Shaping a minibinder against Csm2

A phenylalanine on a helix marks this site, in a patch of aromatic and small nonpolar side chains bordered by charges. The target is Csm2, a type III-A CRISPR-associated protein from Thermosipho.

Target sequence: MVIDKETAKKILDKNLDRGGIFLFKNSEELAKYISKYVNSTQLRKYFGEVKKISENEETFKYEIRKFLAIMLYSIARNKKVVNNKNKKGKNENEEINRILDDFSKSITNMVQVVSEGDLNYLKRFKDFFEAVVAYYKFYNPNSK

Starting binder, 64 residues: RKLTKEERAVAKRFFAVYKKFKADVEASDGDDSDEAAFKRYMLRRIARRLKENFGDEQFNELAS

Backbone model:
């Protein structure tokens, strides 16, 4: 599952997404998709960084790209080794890495749309990430 | 403009999220832990979002 740039625009433009339905649907789907592979601590850390992005017309595009770089570095460090005869863990590690890559690409697409937009797009991105965290906790109530 | 059947189903699933956070916050009254604080924060944000998207009347109907 990857949120492409077209879908990202529909989520992030409040004029295209009546009642936040696209936002709720896609945040739920993403939360379910990452549930077992991005842990709660990491997700809430990323959300903390998203909340810190200043809603400042002069700086927000720089700050959201900085957030993206930090998140992508963190995800790269969490990828599993897939390289040898340890066949029992190989398929699981490949699946984990695919889901992490899909998550990274989805957020990259959304950041690109925010960078081409205005502060309303940033506010919607924060709302989207918040909804992902909410759905994640709903589907994983005992996670920390 | 009225929501389609599919759109109402999506909305109802997020209201279920709101209700779960509400139940958890009520069950953890007086709990000062970081997790309880997070849930109170999230409940406040989710409620505000739902009221902004649906208005107070529809929010009260679906959230009960």
């Amino acid at each position: 599952m990857v949120i492409d740039k077209e879908t990202a625009k529909k989520i992030l433009d409040k004029n295209l997404d009546r009642g936040g339905i696209f936002l709720f649907k896609n945040s739920e789907e993403l939360a379910k998709y990452i549930s077992k592979y991005v842990n709660s601590t990491q997700l809430r850390k990323y959300f903390g960084e998203v909340k810190k992005i200043s809603e400042n017309e002069e700086t927000f595009k720089y700050e959201i790209r900085k957030f993206l770089a930090i998140m992508l570095y963190s995800i790269a460090r969490n990828k599993k080794v897939v390289n040898n005869k340890n066949k029992k863990g190989k398929n699981e590690n490949e699946e984990i890495n695919r889901i992490l890559d899909d998550f990274s690409k989805s957020i990259t697409n959304m950041v690109q749309v925010v960078s081409e937009g205005d502060l309303n797009y940033l506010k919607r991105f924060k709302d989207f990430f918040e909804a992902v965290v909410a759905y994640y906790k709903f589907y994983n109530p005992n996670s920390k | 403009r009225k929501l389609t059947k599919e759109e109402r189903a999506v909305a109802k699933r997020f209201f279920a999220v709101y209700k779960k956070f509400k139940a958890d916050v009520e069950a953890s009254d007086g709990d000062d832990s970081d997790e309880a604080a997070f849930k109170r924060y999230m409940l406040r944000r989710i409620a505000r979002r739902l009221k902004e998207n649906f208005g107070d009347e529809q929010f009260n109907e679906l959230a009960s």

Every structure and binding verdict here comes from computation, not experiment.

The binder's first helix lies along target I21, F24, Y135 and F138, while its second meets target F47, D127, E130 and V133. Each mutant is made from the incumbent, the best design so far, and compared with it. Substitutions are always in the binder.

1. Does the mutant with V17L and Y41W improve on the starting design? V17, in the first helix, rests against target A134, Y135 and F138, and Y41, in the second, against target F47 and K51. No, predicted binding declines sharply, and both substitutions are dropped. The mutant cannot be placed reliably on the target. Both side chains grow, so crowding is plausible, but neither can be blamed alone.

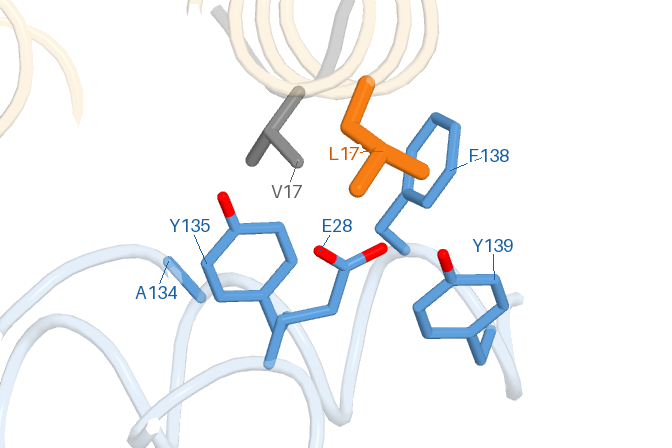
V17L is laid onto the earlier design's pose, with the old side chain gray, the new one orange, and target residues including A134, Y135 and F138 blue. Only one of the repeated predictions is pictured each time, with dashes for its possible hydrogen bonds; only those that persist from model to model count as bonds in the text.

2. Would E7L with E35Y be worth keeping? E7, in the first helix, touches target I21, while E35, in the second, forms salt bridges with target R44 and K137. No, computed binding falls steeply. No trustworthy arrangement of the complex emerges. Removing an acid from beside basic target residues may contribute, though there are no contacts to confirm this.

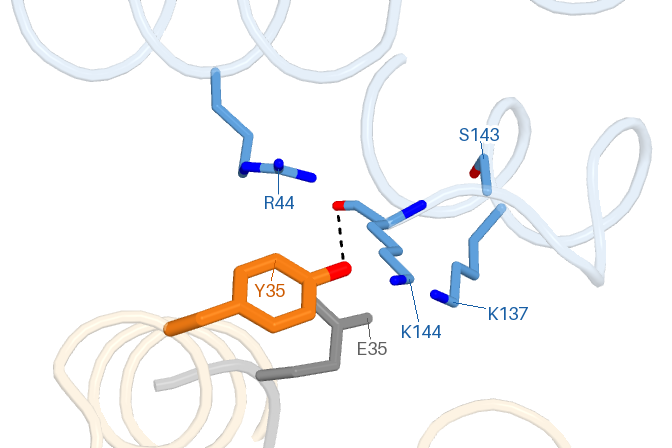
E35Y is shown with target R44, K137, S143 and K144.

3. Do E6G and Y41R leave binding better or worse? E6, in the first helix, pairs with target K25, and Y41 lies against target F47 and K51. Far worse, by prediction, so the incumbent stays. The mutant's placement is too uncertain to read. Glycine may loosen the helix, and arginine may be repelled by target K51, but these effects cannot be separated.

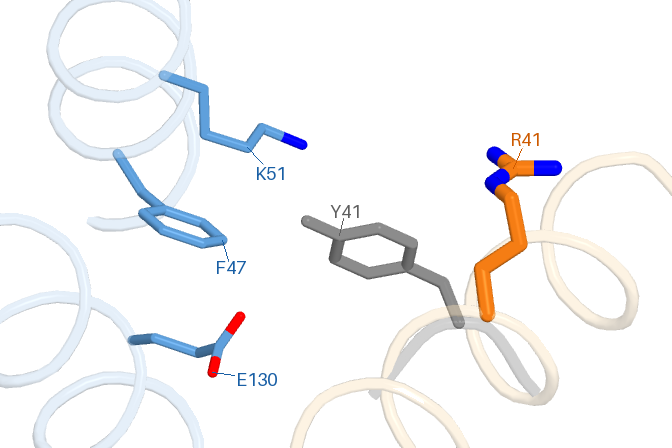
Y41R is laid onto the earlier design's pose beside target F47, K51 and E130.

4. Is F21L a gain, a loss or neutral? The F21 ring, in the first helix, contacts target A134 and K137. It is a predicted loss and is discarded. L21 makes no lasting contact, and the packing shifts: binder I46 leaves target A134, while binder F38 reaches target F47. Leucine probably gives up the ring's hold on this patch without supplying a replacement.

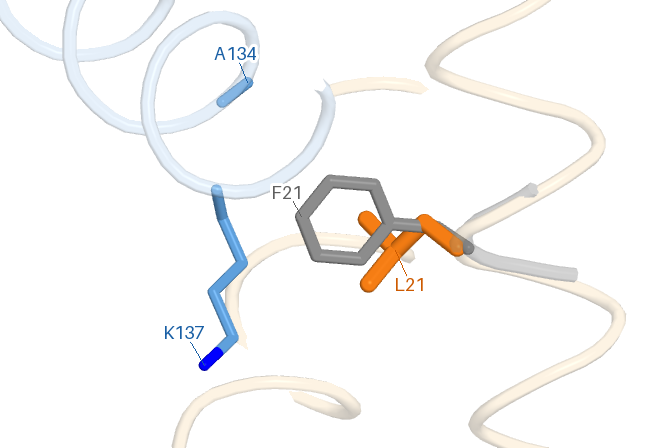
F21L is shown with target A134 and K137.

5. What is the expected effect of E7D, which shortens the acid touching target I21? Essentially none is expected, and the incumbent stays. D7 still touches I21, although the salt bridge between binder E6 and target K25 disappears. Aspartate apparently does much the same job as glutamate here.

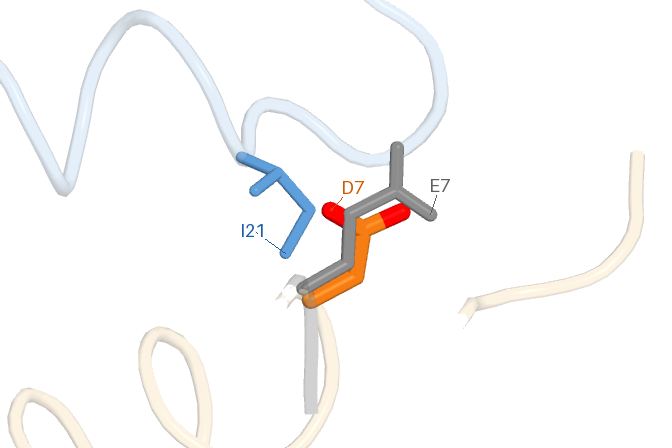
E7D is shown with target I21.

6. Does binding improve with E6A, which removes the acid paired with target K25? No, predicted binding is on a par, and the substitution is not kept. A6 has no steady partner, while binder F14 picks up target A134. As the previous mutant also suggests, this salt bridge seems dispensable, perhaps because water competes well for surface charges.

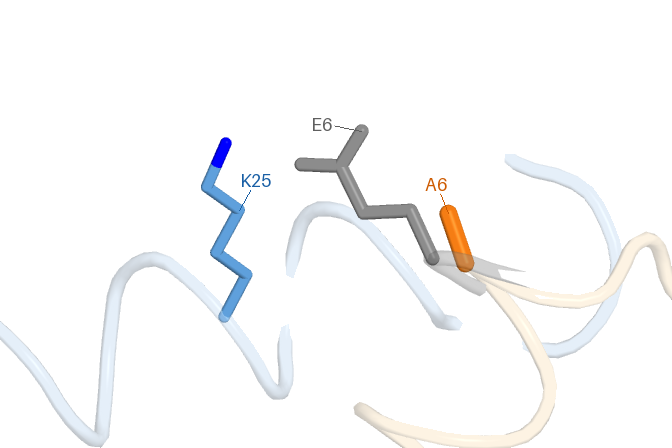
E6A is shown with target K25.

7. Would F21E, replacing the ring against target A134 and K137 with an acid, be worth keeping? Not especially; modelled binding barely changes, and F21 stays. E21 forms a salt bridge with target K137, amid scattered shifts in packing. Set beside F21L, this suggests that the position needs to engage K137, whether through a ring or an opposite charge.

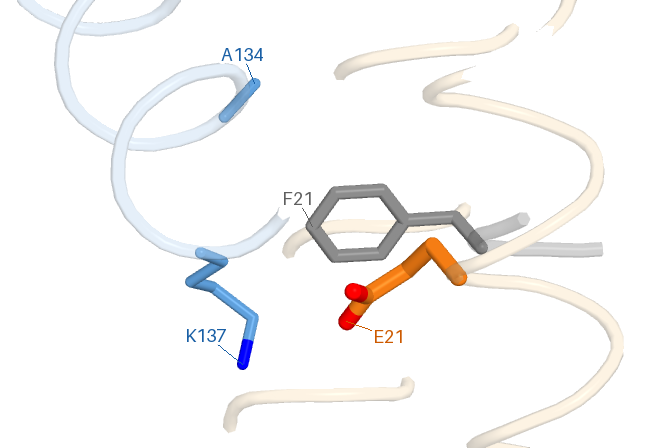
F21E is shown with target A134 and K137.

8. Does F14Y leave binding better or worse? F14, in the first helix, sits among target F24, A131 and Y135, with a backbone hydrogen bond to Y135. Far better, by prediction, and this mutant becomes the incumbent. Y14 keeps that packing and adds target A134, though the hydrogen bond is gone. Target F24 also trades binder R49 for binder N53. Tyrosine may fill the space more snugly, but the contacts do not explain so large a gain.

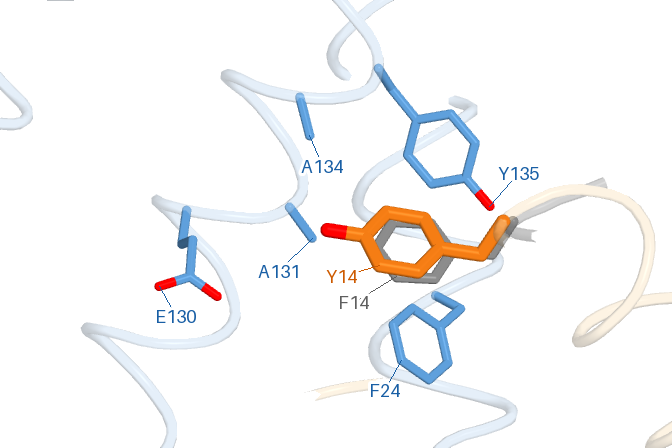
F14Y is shown with target F24, E130, A131, A134 and Y135.

9. Is R44A a gain, a loss or neutral? The binder's own R44, in the second helix, has no regular contact with the target. It is computed to be neutral and is not adopted. Alanine makes no contact either, so this position probably contributes little to the interface.

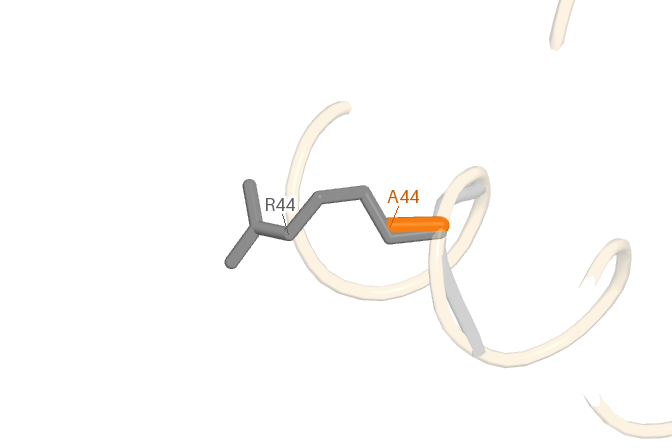
R44A is shown with no target residue near enough to draw.

10. What is the expected effect of R45E? R45, in the second helix, lies against target E130 and forms a salt bridge with it. Binding is expected to diminish greatly, so R45 stays. E45 still touches E130, but now acid faces acid. With no other contact changing, the switch from attraction to repulsion is the likely cause.

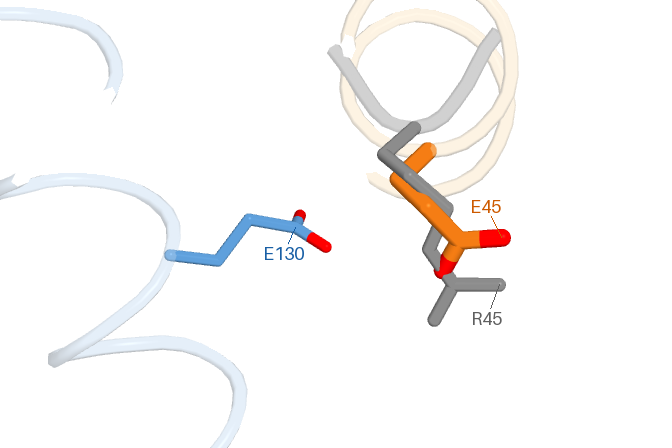
R45E is shown with target E130.

11. Does binding improve with E35Q and K39Y in the second helix? E35 forms salt bridges with target R44 and K137, while K39 only grazes K137. Yes, predicted binding improves, and both join the incumbent. Q35 hydrogen-bonds to target R44 and to the backbone of target K144, also resting against K144. Y39 merely brushes target K137 and K144. Farther away, binder R13 gains contact with target F138 and a hydrogen bond to target Y139. An amide, which both donates and accepts hydrogen bonds, may suit the target's tail, but neither substitution is tested alone.

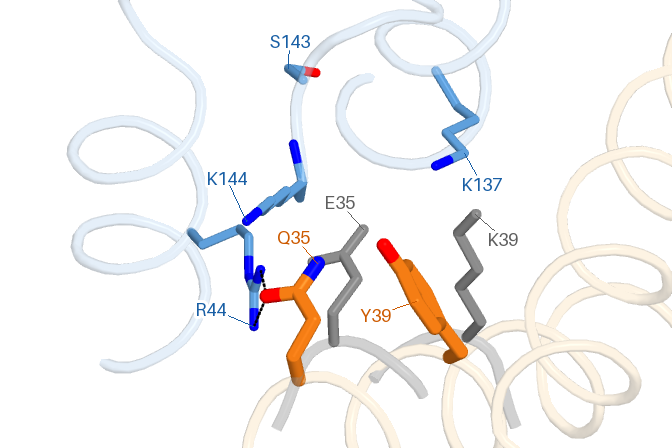
E35Q and K39Y are shown with target R44, K137, S143 and K144.

12. Would I46M with R49N be worth keeping? In the second helix, I46 touches target A134, while R49 contacts target F24 and forms salt bridges with target D127 and E130. No, modelled binding declines. M46 keeps A134 and adds packing and a backbone hydrogen bond with E130. N49 touches F24 and D127 and hydrogen-bonds to E130. Binder D24 also loses its salt bridge to target K137. The new hydrogen bonds may not repay the lost charge pairing, although either substitution could be responsible.

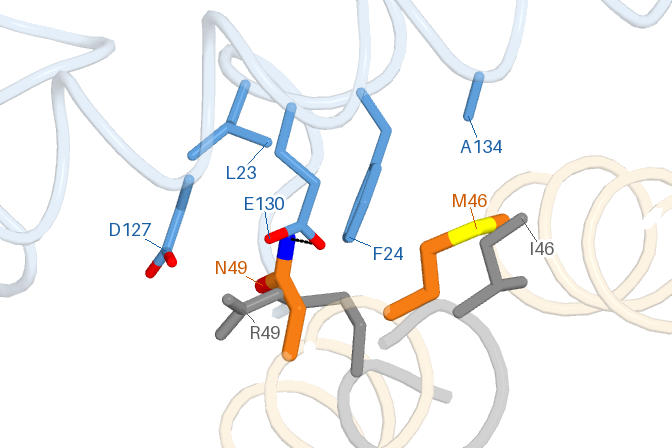
R49N and I46M are shown with target L23, F24, D127, E130 and A134.

13. Do D29R and N53Y leave binding better or worse? D29 sits in a loop with no steady target partner, and N53, in the second helix, touches target F24. Better, by prediction, and both are carried forward. Y53 spreads across target G20, F24 and D127 and hydrogen-bonds to D127, while R29 remains unengaged. A ring with a polar tip plausibly suits this border between nonpolar and acidic surface, but an indirect contribution from D29R cannot be excluded.

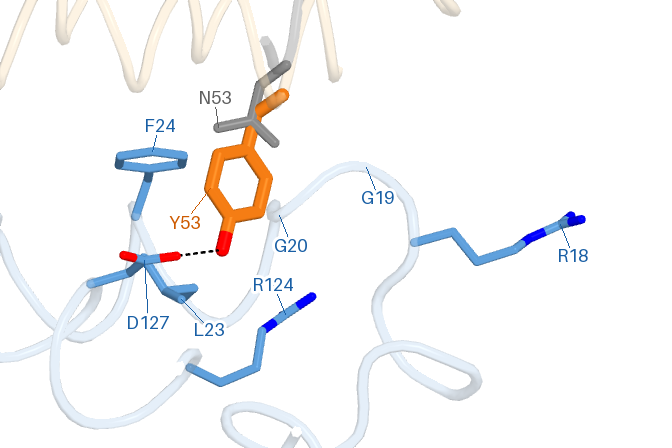
N53Y is shown with target residues including G20, L23, F24 and D127.

14. Is Y41W with R49I a gain, a loss or neutral? Y41 leans on target F47 and K51, and R49 pairs with target D127 and E130 while lying near the like charge of target K123. It is a computed loss, and the incumbent stays. W41 keeps the same neighbours, and I49 touches target F24, D127 and E130 without salt bridges. Binder R13 also loses packing. As with R49N, the missing positive charge is a reasonable suspect, though tryptophan may share the blame.

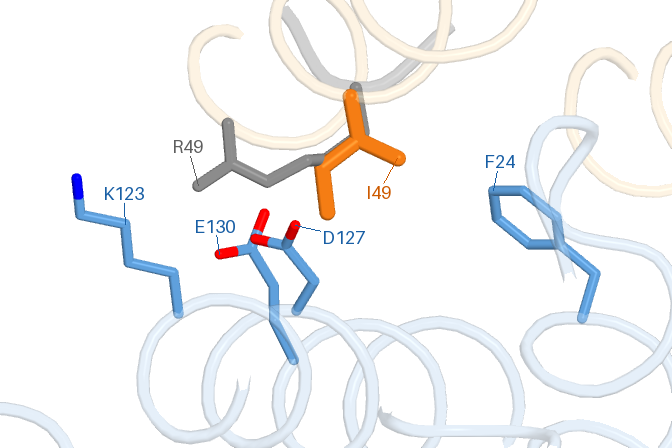
R49I is shown with target F24, K123, D127 and E130.

15. What is the expected effect of Q35I with M42W? In this incumbent's second helix, Q35 touches target K144, and M42 covers target V133 and A134. Binding is expected to diminish, so neither is kept. I35 loses touch with the target, while W42 extends to target F47 and E130. Binder R45 now lies near the like charge of target K51, and binder D24 loses its salt bridge to target K137. The bulky ring may displace its neighbours, or the lost glutamine contact may matter.

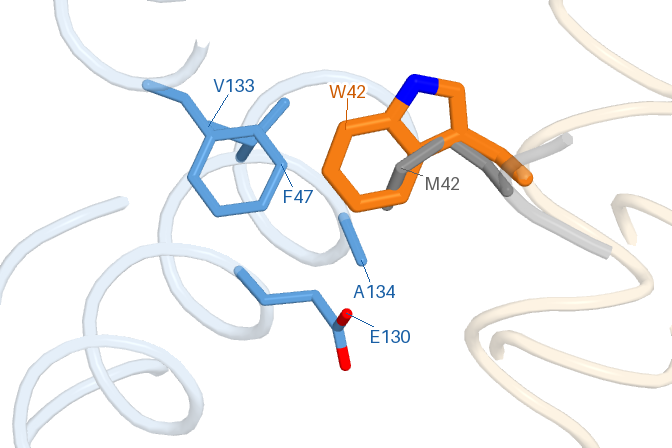
M42W is shown with target F47, E130, V133 and A134.

16. Does binding improve with E52K? E52, in the second helix, pairs with target K123 but also lies near the acidic target D127. No, predicted binding is about level, and E52 stays. K52 forms a salt bridge with D127 instead. Because the target offers both charges here, the reversal probably just exchanges partners.

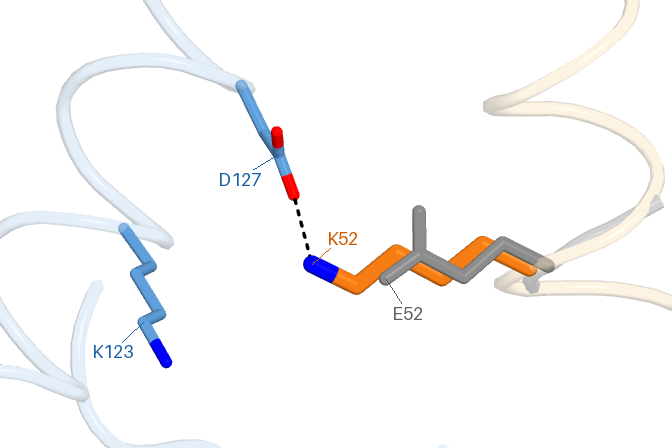
E52K is shown with target K123 and D127.

17. Would D24E with R49K be worth keeping? Binder D24, in the first helix, pairs with target K137, and binder R49 with target D127 and E130. Not especially; computed binding barely changes, and neither is adopted. E24 has no consistent contact, while K49 keeps the salt bridge to D127 but loses E130. Beside the asparagine and isoleucine mutants, this suggests that positive charge at position 49 matters more than arginine itself.

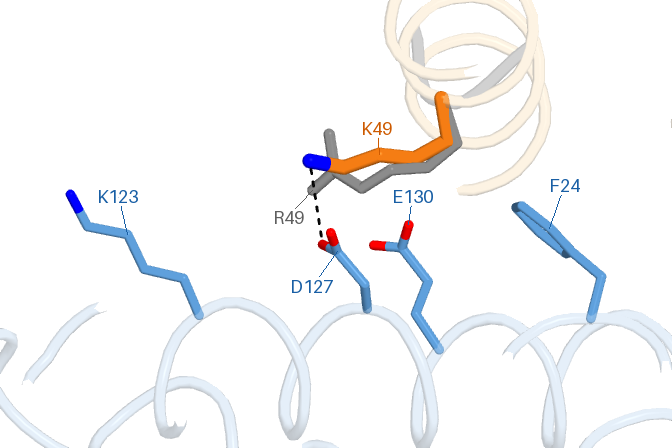
R49K is shown with target F24, K123, D127 and E130.

The best design overall is mutant 13, which carries F14Y, D29R, E35Q, K39Y and N53Y and is predicted to bind far better than the start, with a confidently modelled interface.

Final sequence: RKLTKEERAVAKRYFAVYKKFKADVEASRGDDSDQAAFYRYMLRRIARRLKEYFGDEQFNELAS

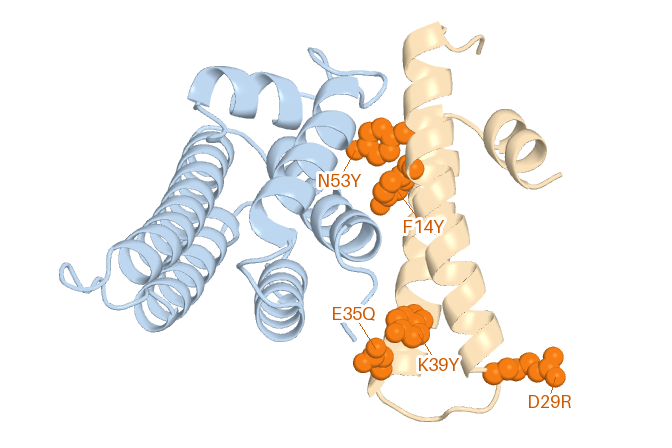
The whole final complex shows the target in pale blue and the binder in pale orange, with side chains that differ from the start as orange spheres.

The predictions favor a binder that covers the target's F24, A131, V133, A134, Y135 and F138 with nonpolar and aromatic side chains. Binder V10, Y14, V17, F38, M42 and I46 supply much of this core, and tyrosine at 14 is the one improvement shown in isolation. Binder position 21 does equally well with phenylalanine or glutamate engaging target K137. Glutamine at 35 and tyrosine at 53 appear to suit the polar edges, although each arrives with a companion substitution.

They also favor positive charge facing target E130 and D127: arginine at binder position 45 and, less certainly, arginine or lysine at 49. Binder positions 6, 7, 44 and 52 tolerate the single substitutions tried there.

The predictions argue against an acid at binder position 45 and leucine at 21. On the weaker evidence of paired substitutions, they also discourage an uncharged residue at 49, more bulk at 17 or 42, tyrosine or isoleucine at 35, and replacing the Y41 that rests against target F47 and K51.